Designing a minibinder against FabG

A site that mixes greasy side chains with charged ones poses a chemical problem: a binder must shield the first from water without leaving the second buried and unpaired. Here that site is formed largely by loops of the bacterial 3-oxoacyl-[acyl-carrier-protein] reductase FabG, and the binder has 68 residues.

The target sequence: MERSALVTGGASGLGRAAALALKARGYKVVVLDLKRGEEDLPYVEGDVVREGDVERAVAEAMAQGPLFAVVNAAGVGLARKILGREGPHDLESFRKVVEVNLVGTFNVLRLAAWAMRENPPDGEGQRGVIVNTASVAAYEGQIGQAAYAASKGGVVALTLPAARELAEWGIRVVTIAPGLFDTPLLQGLPERAKASLAEQVPFPRRLGRPEEYAALVLHILENPMLNGEVVRLDGALRMAPG

The starting binder: METYFVSEVIELLSNPELLDAKRGIKYIDENSSALIFSDGSEVIIESDIELTEEEFVKAVAHQMSLLM

The predicted pose of the binder on its target:
């Protein structure tokens, strides 16, 4: 029976690239996203912060086949200074970023891991793999990234304890921390503008491609020795303060 | 027409509207440029210091990168 995969944020950007790569590798892929993408994939409309939405997405993935792979690619960005022109950073938007990026990642992880524990182990003893998505901002957060950096730092910190706890069930947890990637977020920038961002990347001196993120997702799934680690995928980028 | 400082572009980009794919940034002069969105709306961004067209484009790109 073909194994299933669940991709949050799978309608666009990095999540979409992961979903397509998993489908090409033979997984039955389910997408959980607030919006439907253009791909003809099983789709659950929902928010990672809502328990019922994630339960339905996990149930749909299990209906497709044994749930083996989860990619947590859903997230929101926010850039806002702690001291703005009109007052201090509002607490509600800070809370929202942490809730989506950190609490949502954990919500998917906990519910997916519960389902995976019932899977028969494979030849390596594995029952599942959960790939989380952080950011280089967790390490070199810039001016304006307090909420985003905090949320992604939490995802980084979550990785090892989750991997250690789930090891007894053969469930691995690995996090990717992408650098600057060429996604729909950058639509409308002239190529010169994208090139200016790319100049910060020592090698290969370009923005990352969503397919490169997806290739690492596939490698993580296929290499059991990757566990409890955070892999920066950034071309040796180190962000300046601002 | 609404006017913002270049350092405030983040607030504009928190709107789900993306910049127009071909004409997203239009240089006006050393203290101003226009951002053009996919729905055709425009806003003016300003700088307190004189910026070349290239410097404006880089400043906007930097602001967008903060969402990554």
């Amino acid at each position: 029976m073909e194994r299933s995969a669940l991709v949050t944020g799978g309608a666009s950007g990095l999540g979409r690239a992961a979903a397509l790569a998993l489908k090409a590798r033979g997984y039955k892929v389910v997408v959980l996203d607030l919006k439907r993408g253009e791909e003809d994939l099983p789709y659950v409309e929902g928010d990672v912060v809502r328990e019922g939405d994630v339960e339905r997405a996990v149930a749909e993935a299990m209906a497709q086949g044994p749930l083996f792979a989860v990619v947590n690619a859903a997230g929101v960005g926010l850039a806002r200074k702690i001291l703005g022109r009109e007052g201090p950073h509002d607490l509600e938007s800070f809370r929202k970023v942490v809730e989506v990026n950190l609490v949502g990642t954990f919500n998917v992880l906990r519910l997916a891991a519960w389902a995976m524990r019932e899977n028969p182990p494979d030849g390596e003893g594995q029952r599942g793999v959960i790939v989380n998505t952080a950011s280089v901002a967790a390490y070199e957060g810039q001016i304006g990234q307090a909420a985003y950096a905090a949320s992604k730092g939490g995802v980084v910190a979550l990785t090892l304890p989750a991997a250690r706890e789930l090891a007894e069930w053969g469930i691995r947890v690995v996090t990717i921390a992408p650098g600057l990637f060429d996604t729909p977020l950058l639509q409308g920038l002239p190529e010169r503008a994208k090139a200016s961002l790319a100049e910060q990347v020592p090698f290969p001196r370009r923005l990352g491609r969503p397919e490169e993120y997806a290739a690492l997702v596939l490698h993580i799934l296929e290499n059991p020795m990757l566990n409890g680690e955070v892999v920066r995928l950034d071309g040796a980028l180190r962000m300046a303060p601002g | 027409m609404e006017t913002y400082f270049v350092s405030e572009v983040i607030e504009l980009l928190s709107n789900p509207e993306l910049l127009d794919a071909k004409r997203g940034i239009k240089y006006i002069d050393e203290n101003s440029s226009a951002l053009i969105f996919s729905d055709g709306s425009e806003v003016i961004i300003e700088s307190d210091i004189e910026l070349t067209e290239e410097e404006f484009v880089k400043a906007v790109a930097h602001q967008m990168s903060l969402l990554m």

Every structure and change in binding here comes from a computer model's prediction, not from measurement. Each trial swaps binder residues in the parent sequence, meaning the best design so far, and is compared with it.

Q: Binder Glu53 grazes target Arg192, while binder Leu66 rests on target Ala79, Gln142 and Gln145, with a backbone hydrogen bond to the last. Do methionine in place of Glu53 and alanine in place of Leu66 raise predicted binding?

A: They don't; they lower it. The model cannot place the variant reliably. Lost leucine packing is a plausible cause, though neither swap is tested alone.

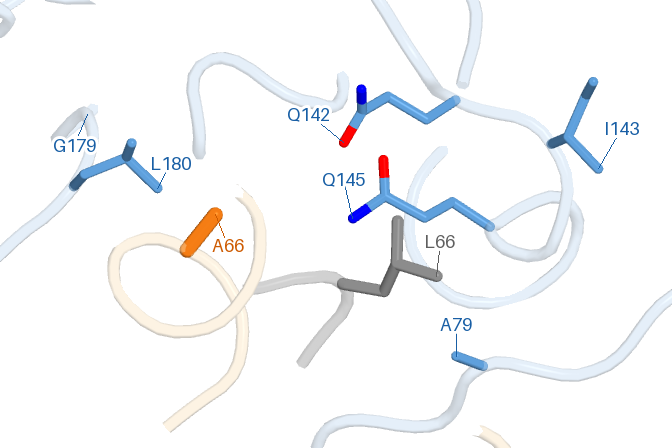
Alanine in place of Leu66, overlaid on the parent's pose near target Ala79, Gln142 and Gln145, with the old side chain gray, the new orange and the target blue. The close-ups each come from a single predicted structure, whose polar contacts are dashed; only those that persist from model to model count as bonds in the text.

Q: Binder Ala21 brushes target Gln187 and Gly188. Binder Met68 nestles against target Leu180, Leu185 and Leu186, with backbone hydrogen bonds to Ser135 and Tyr148. Is asparagine in place of Ala21, with threonine in place of Met68, a neutral change?

A: No, it is predicted to be detrimental. No dependable complex emerges, but short, polar threonine probably covers the leucines poorly.

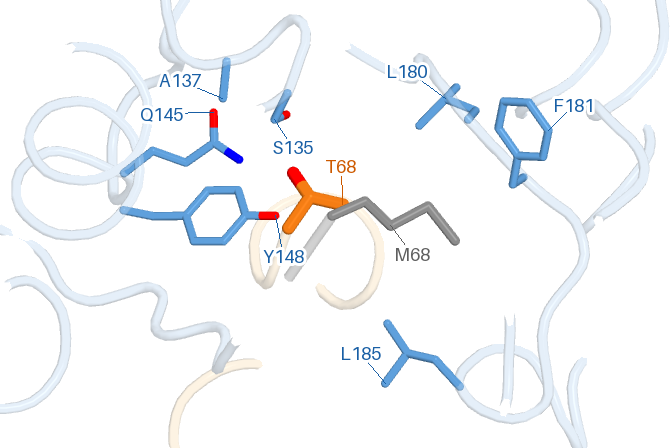
Threonine in place of Met68, overlaid on the parent's pose near target Ser135, Tyr148 and Leu180.

Q: At those same positions, do glycine in place of Ala21 and valine in place of Met68 make the binder stick better?

A: No, modelled binding is worse, and the contacts are uncertain. Valine is greasy but may lack methionine's reach, and glycine could loosen the binder's second helix.

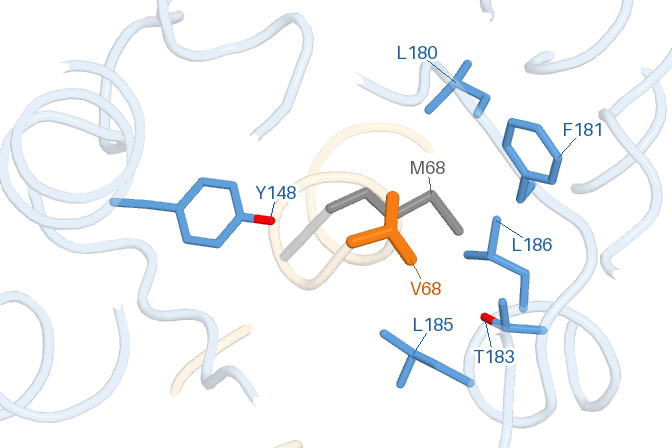
Valine in place of Met68, near target Leu180, Leu185 and Leu186.

Q: Binder Asp20 skims target Gly188. Does tyrosine in place of Asp20, with tryptophan in place of the leucine-facing Met68, compromise recognition?

A: Yes, predicted recognition suffers, with no clear placement. A rigid double ring may not fit where flexible methionine does, although the tyrosine could share the blame.

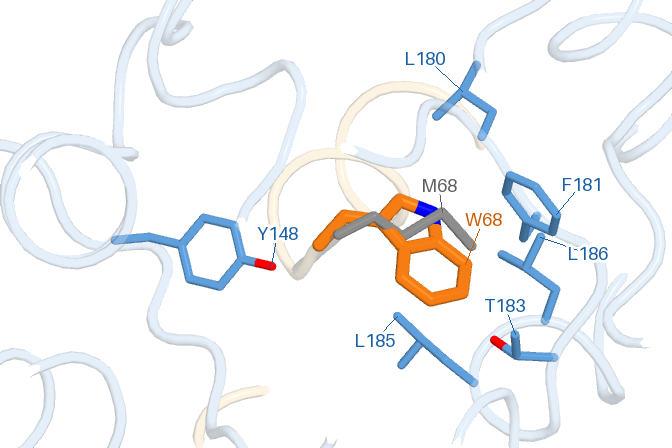
Tryptophan in place of Met68, near target Leu180, Phe181 and Leu186.

Q: Ser65, in the binder's third helix, lies against target Leu197. Tell me if valine in place of Ser65 compromises binding.

A: Yes, computed binding is compromised by this swap alone. The geometry is unresolved, but branched valine may crowd the spot or suit the helix end poorly.

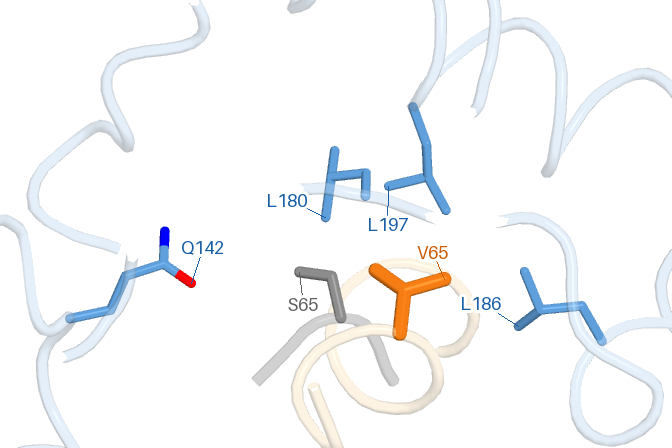
Valine in place of Ser65, near target Leu186 and Leu197.

Q: Binder Leu18 leans on target Gln187, and binder Val60 just reaches target Leu189. Say whether arginine in place of Leu18, with serine in place of Val60, raises predicted binding.

A: It doesn't; it lowers it. There are no trustworthy contacts to explain why, though losing greasy side chains might unsettle the binder's own fold.

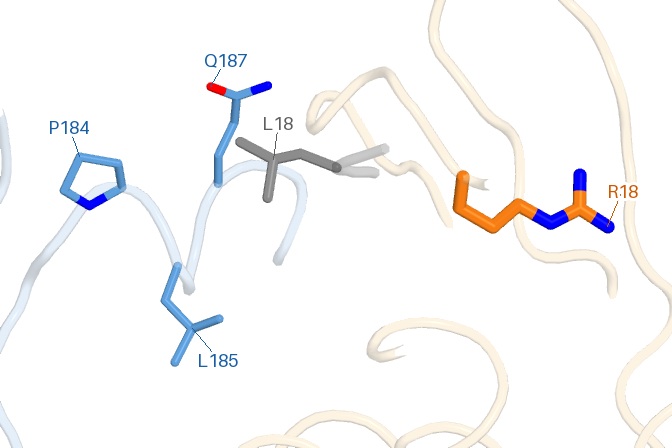
Arginine in place of Leu18, overlaid on the parent's pose near target Leu185 and Gln187.

Q: Val57, in the binder's third helix, sits against target Pro190 and Ala193. Is glutamate in place of Val57 neutral as far as binding goes?

A: No, it is predicted to be beneficial, and it enters the parent sequence. Glu57 still touches target Pro190 and adds a salt bridge to Arg192, the likely source of the gain. Elsewhere, binder Leu19 meets target Leu185, and binder Asp20 gains a salt bridge to target Lys35 and a backbone hydrogen bond to Gln187.

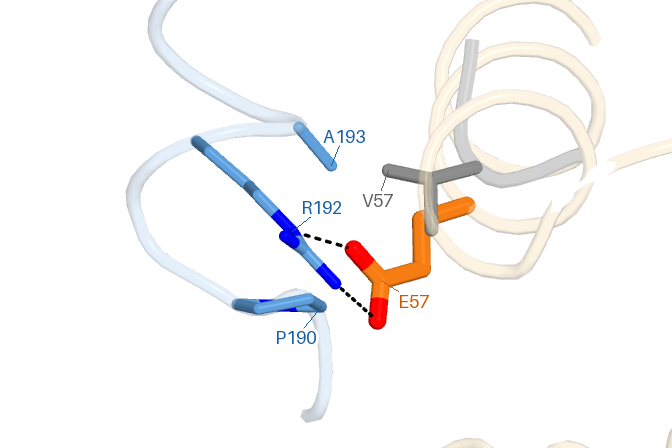
Glutamate in place of Val57, near target Pro190, Arg192 and Ala193.

Q: Binder Leu19 touches target Leu185, and binder Ala61 tucks against target Ala193 and Leu197. Does tyrosine in place of both Leu19 and Ala61 make the binder stick better?

A: No, predicted binding is far worse, with no settled arrangement. Position 61 probably lies too close to the target helix to hold a ring.

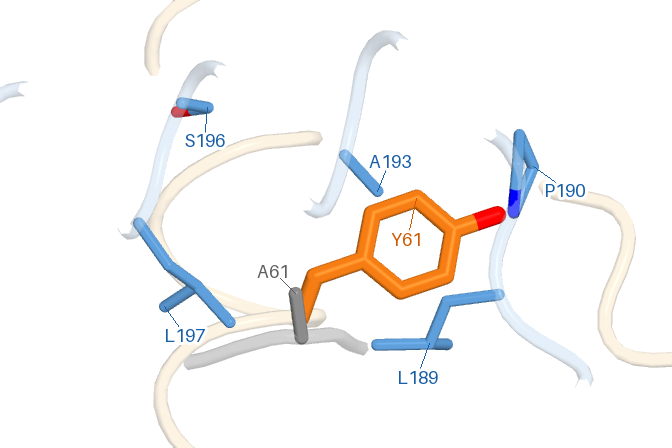
Tyrosine in place of Ala61, near target Ala193 and Leu197.

Q: Ile25, on the binder's second strand, lightly touches target Gly188, Leu189 and Pro190. Does valine in place of Ile25, with leucine in place of Ala61, compromise recognition?

A: Yes, modelled recognition is badly compromised, and placement is again doubtful. Crowding at position 61 would explain both this and the tyrosine result, though each involves a second swap.

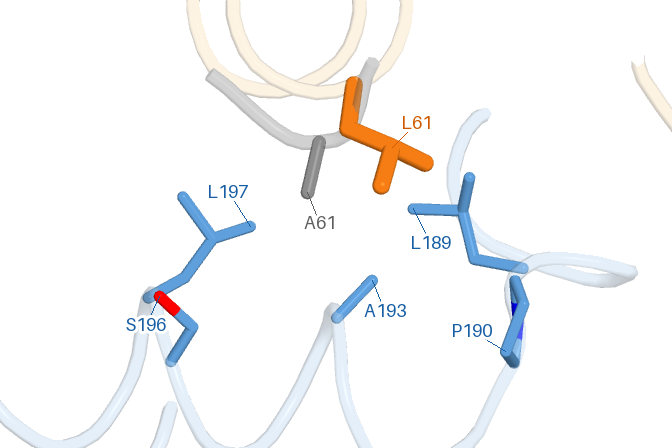
Leucine in place of Ala61, near target Leu189, Ala193 and Leu197.

Q: Binder Ser65 and Met68 both contact target leucines. Tell me if tryptophan in place of Ser65, with glutamate in place of Met68, compromises binding.

A: Yes, predicted binding falls sharply. Without a reliable structure, the suspects are excess bulk at position 65 and a charge among the leucines.

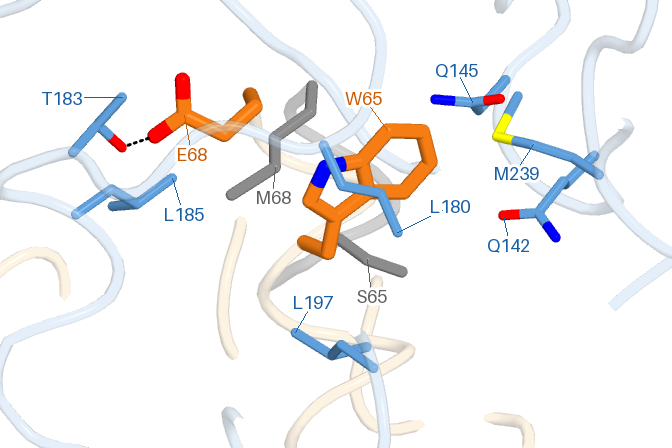
Tryptophan in place of Ser65 and glutamate in place of Met68, near target Leu180, Leu185 and Leu197.

Q: Binder Glu11 grazes target Arg80, and binder Glu57 pairs with target Arg192. Say whether alanine in place of Glu11, with proline in place of Glu57, raises predicted binding.

A: It doesn't; it lowers it. Ala11 makes no lasting contact, and Pro57 retains only target Pro190. Salt bridges from binder Glu8 to target Arg85 and binder Glu53 to target Arg192 also vanish. Lost charge pairing probably matters, and proline may strain the helix.

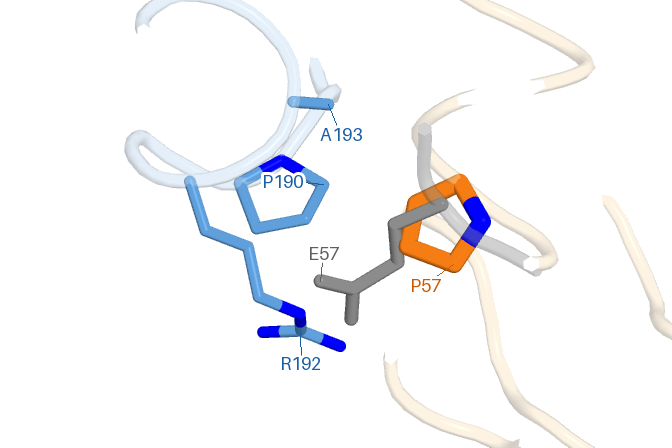
Proline in place of Glu57, near target Pro190 and Arg192.

Q: Lys22, in a binder loop, hydrogen-bonds to the backbone of target Leu185 and Gln187, while binder Glu54 rests on target Arg192. Is phenylalanine in place of Lys22, with lysine in place of Glu54, a neutral change?

A: No, the model finds it beneficial, and both swaps are kept. Phe22 lies on target Gly188, and Lys54 has no steady partner here. Binder Ser14 gains a hydrogen bond to the backbone of target Ala79, and binder Ala61 reaches target Leu189, while binder Asp20 loses its salt bridge. Glycine's exposed backbone may suit a flat ring, but the swaps' effects cannot be separated.

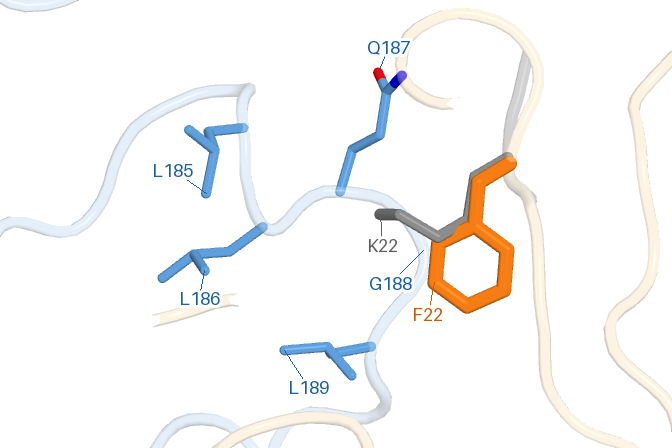
Phenylalanine in place of Lys22, near target Gln187 and Gly188.

Q: Binder Arg23 brushes target Gln187 and Gly188, and binder Glu57 bridges to target Arg192. Does methionine in place of Arg23, with lysine in place of Glu57, compromise recognition?

A: Yes, predicted recognition is severely compromised. No convincing complex forms, plausibly because lysine turns attraction to the target arginine into repulsion.

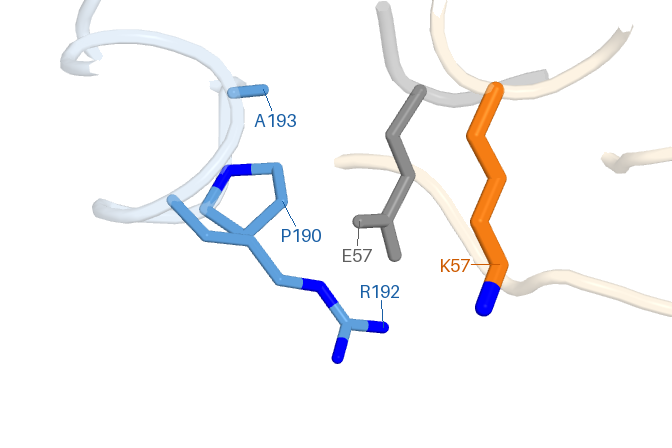
Lysine in place of Glu57, overlaid on the parent's pose near target Arg192.

Q: In the binder's first helix, Ser7 has no consistent target contact and Ile10 presses on target Ala79. Tell me if aspartate in place of Ser7, with glycine in place of Ile10, compromises binding.

A: It doesn't; it greatly strengthens predicted binding, and both swaps carry forward. Asp7 forms salt bridges with target Lys81 and Arg85. Gly10 scarcely meets target Ala79, but binder Glu11 now makes a backbone-to-backbone hydrogen bond there, and packs and pairs charges with target Arg80. Aspartate likely suits this positive loop, while glycine may allow a closer approach.

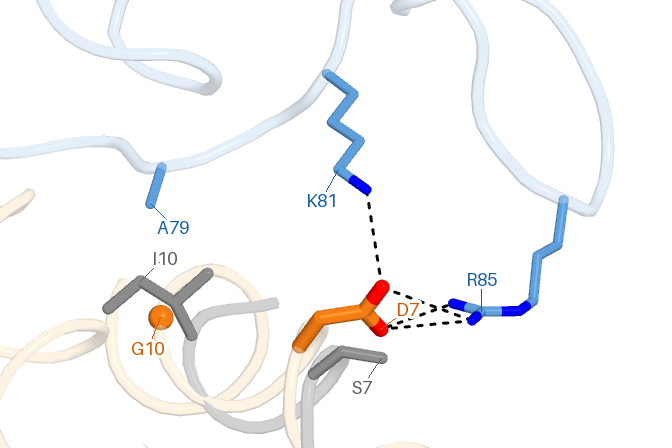
Aspartate in place of Ser7 and glycine in place of Ile10, near target Ala79, Lys81 and Arg85.

Q: Binder Arg23 still only skims target Gln187 and Gly188. Say whether lysine in place of Arg23 raises binding.

A: It doesn't; computed binding is about flat, and the parent sequence stands. Lysine keeps the charge and the same faint contacts, which probably explains the tie.

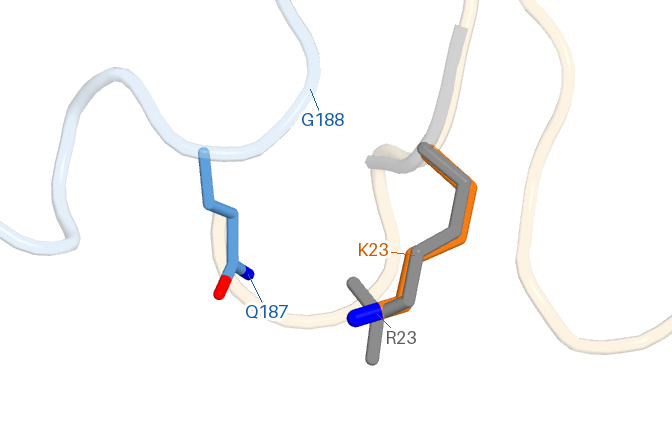
Lysine in place of Arg23, near target Gln187 and Gly188.

Q: In the current parent sequence, binder Lys54 lies against the similarly charged target Arg192. Is aspartate in place of Lys54 neutral?

A: Yes, roughly neutral in the prediction, so Lys54 stays. Asp54 hardly reaches the arginine, suggesting that charge matters little at this position.

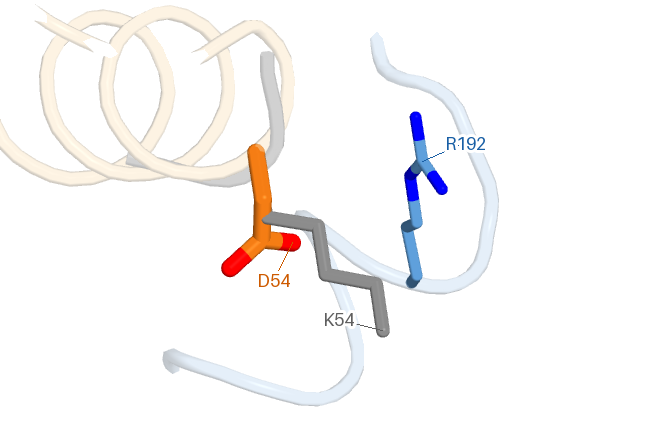
Aspartate in place of Lys54, near target Arg192.

Q: Binder His62 touches target Gly242, and binder Leu67 lies along target Gly77, Leu78 and Ala79. Do leucine in place of His62 and tyrosine in place of Leu67 make the binder stick better?

A: No, expected binding is far worse. Leu62 only grazes target Leu197 and Gln200, while Tyr67 keeps target Gly77 and makes a backbone hydrogen bond to Tyr148. Binder Lys58 and Met68 gain contacts with target Glu199 and Phe181 respectively, but binder Phe5, Asp7 and Glu8 each lose a contact with target Arg85. The larger ring may shift the binder away from that loop.

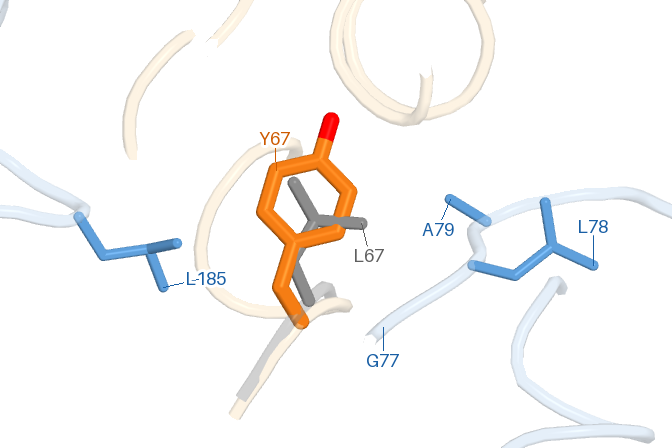
Tyrosine in place of Leu67, near target Gly77, Leu78 and Ala79.

The best design overall carries Asp7, Gly10, Phe22, Lys54 and Glu57. It ranks far above the start, and its interface is predicted with confidence.

Its sequence: METYFVDEVGELLSNPELLDAFRGIKYIDENSSALIFSDGSEVIIESDIELTEKEFEKAVAHQMSLLM

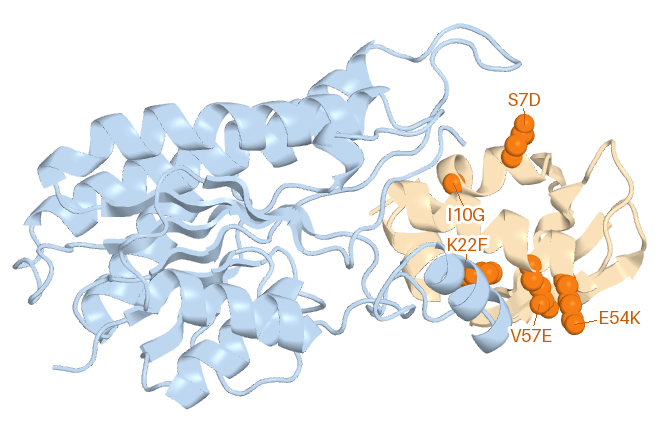
The final complex, with the target pale blue, the binder pale orange and side chains that differ from the start as orange spheres.

The predictions favor a greasy center flanked by acidic side chains. On one flank, binder Asp7, Glu8 and Glu11 meet the target loop bearing Arg80, Lys81 and Arg85. On the other, binder Glu53 and Glu57 meet target Arg192, with Glu57 the only gain traced to a single swap. Glycine at binder position 10 and an aromatic ring at 22 each belong to a favored pair of swaps, while 23 and 54 tolerate some change.

In the center, the predictions favor keeping the binder's leucines at 66 and 67, flexible methionine at 68 against the target's leucines, and small residues at 61 and 65. They disfavor added bulk at those small positions, a shorter, bulkier or charged residue at 68, and proline or lysine at 57, although most of these cautions rest on paired swaps.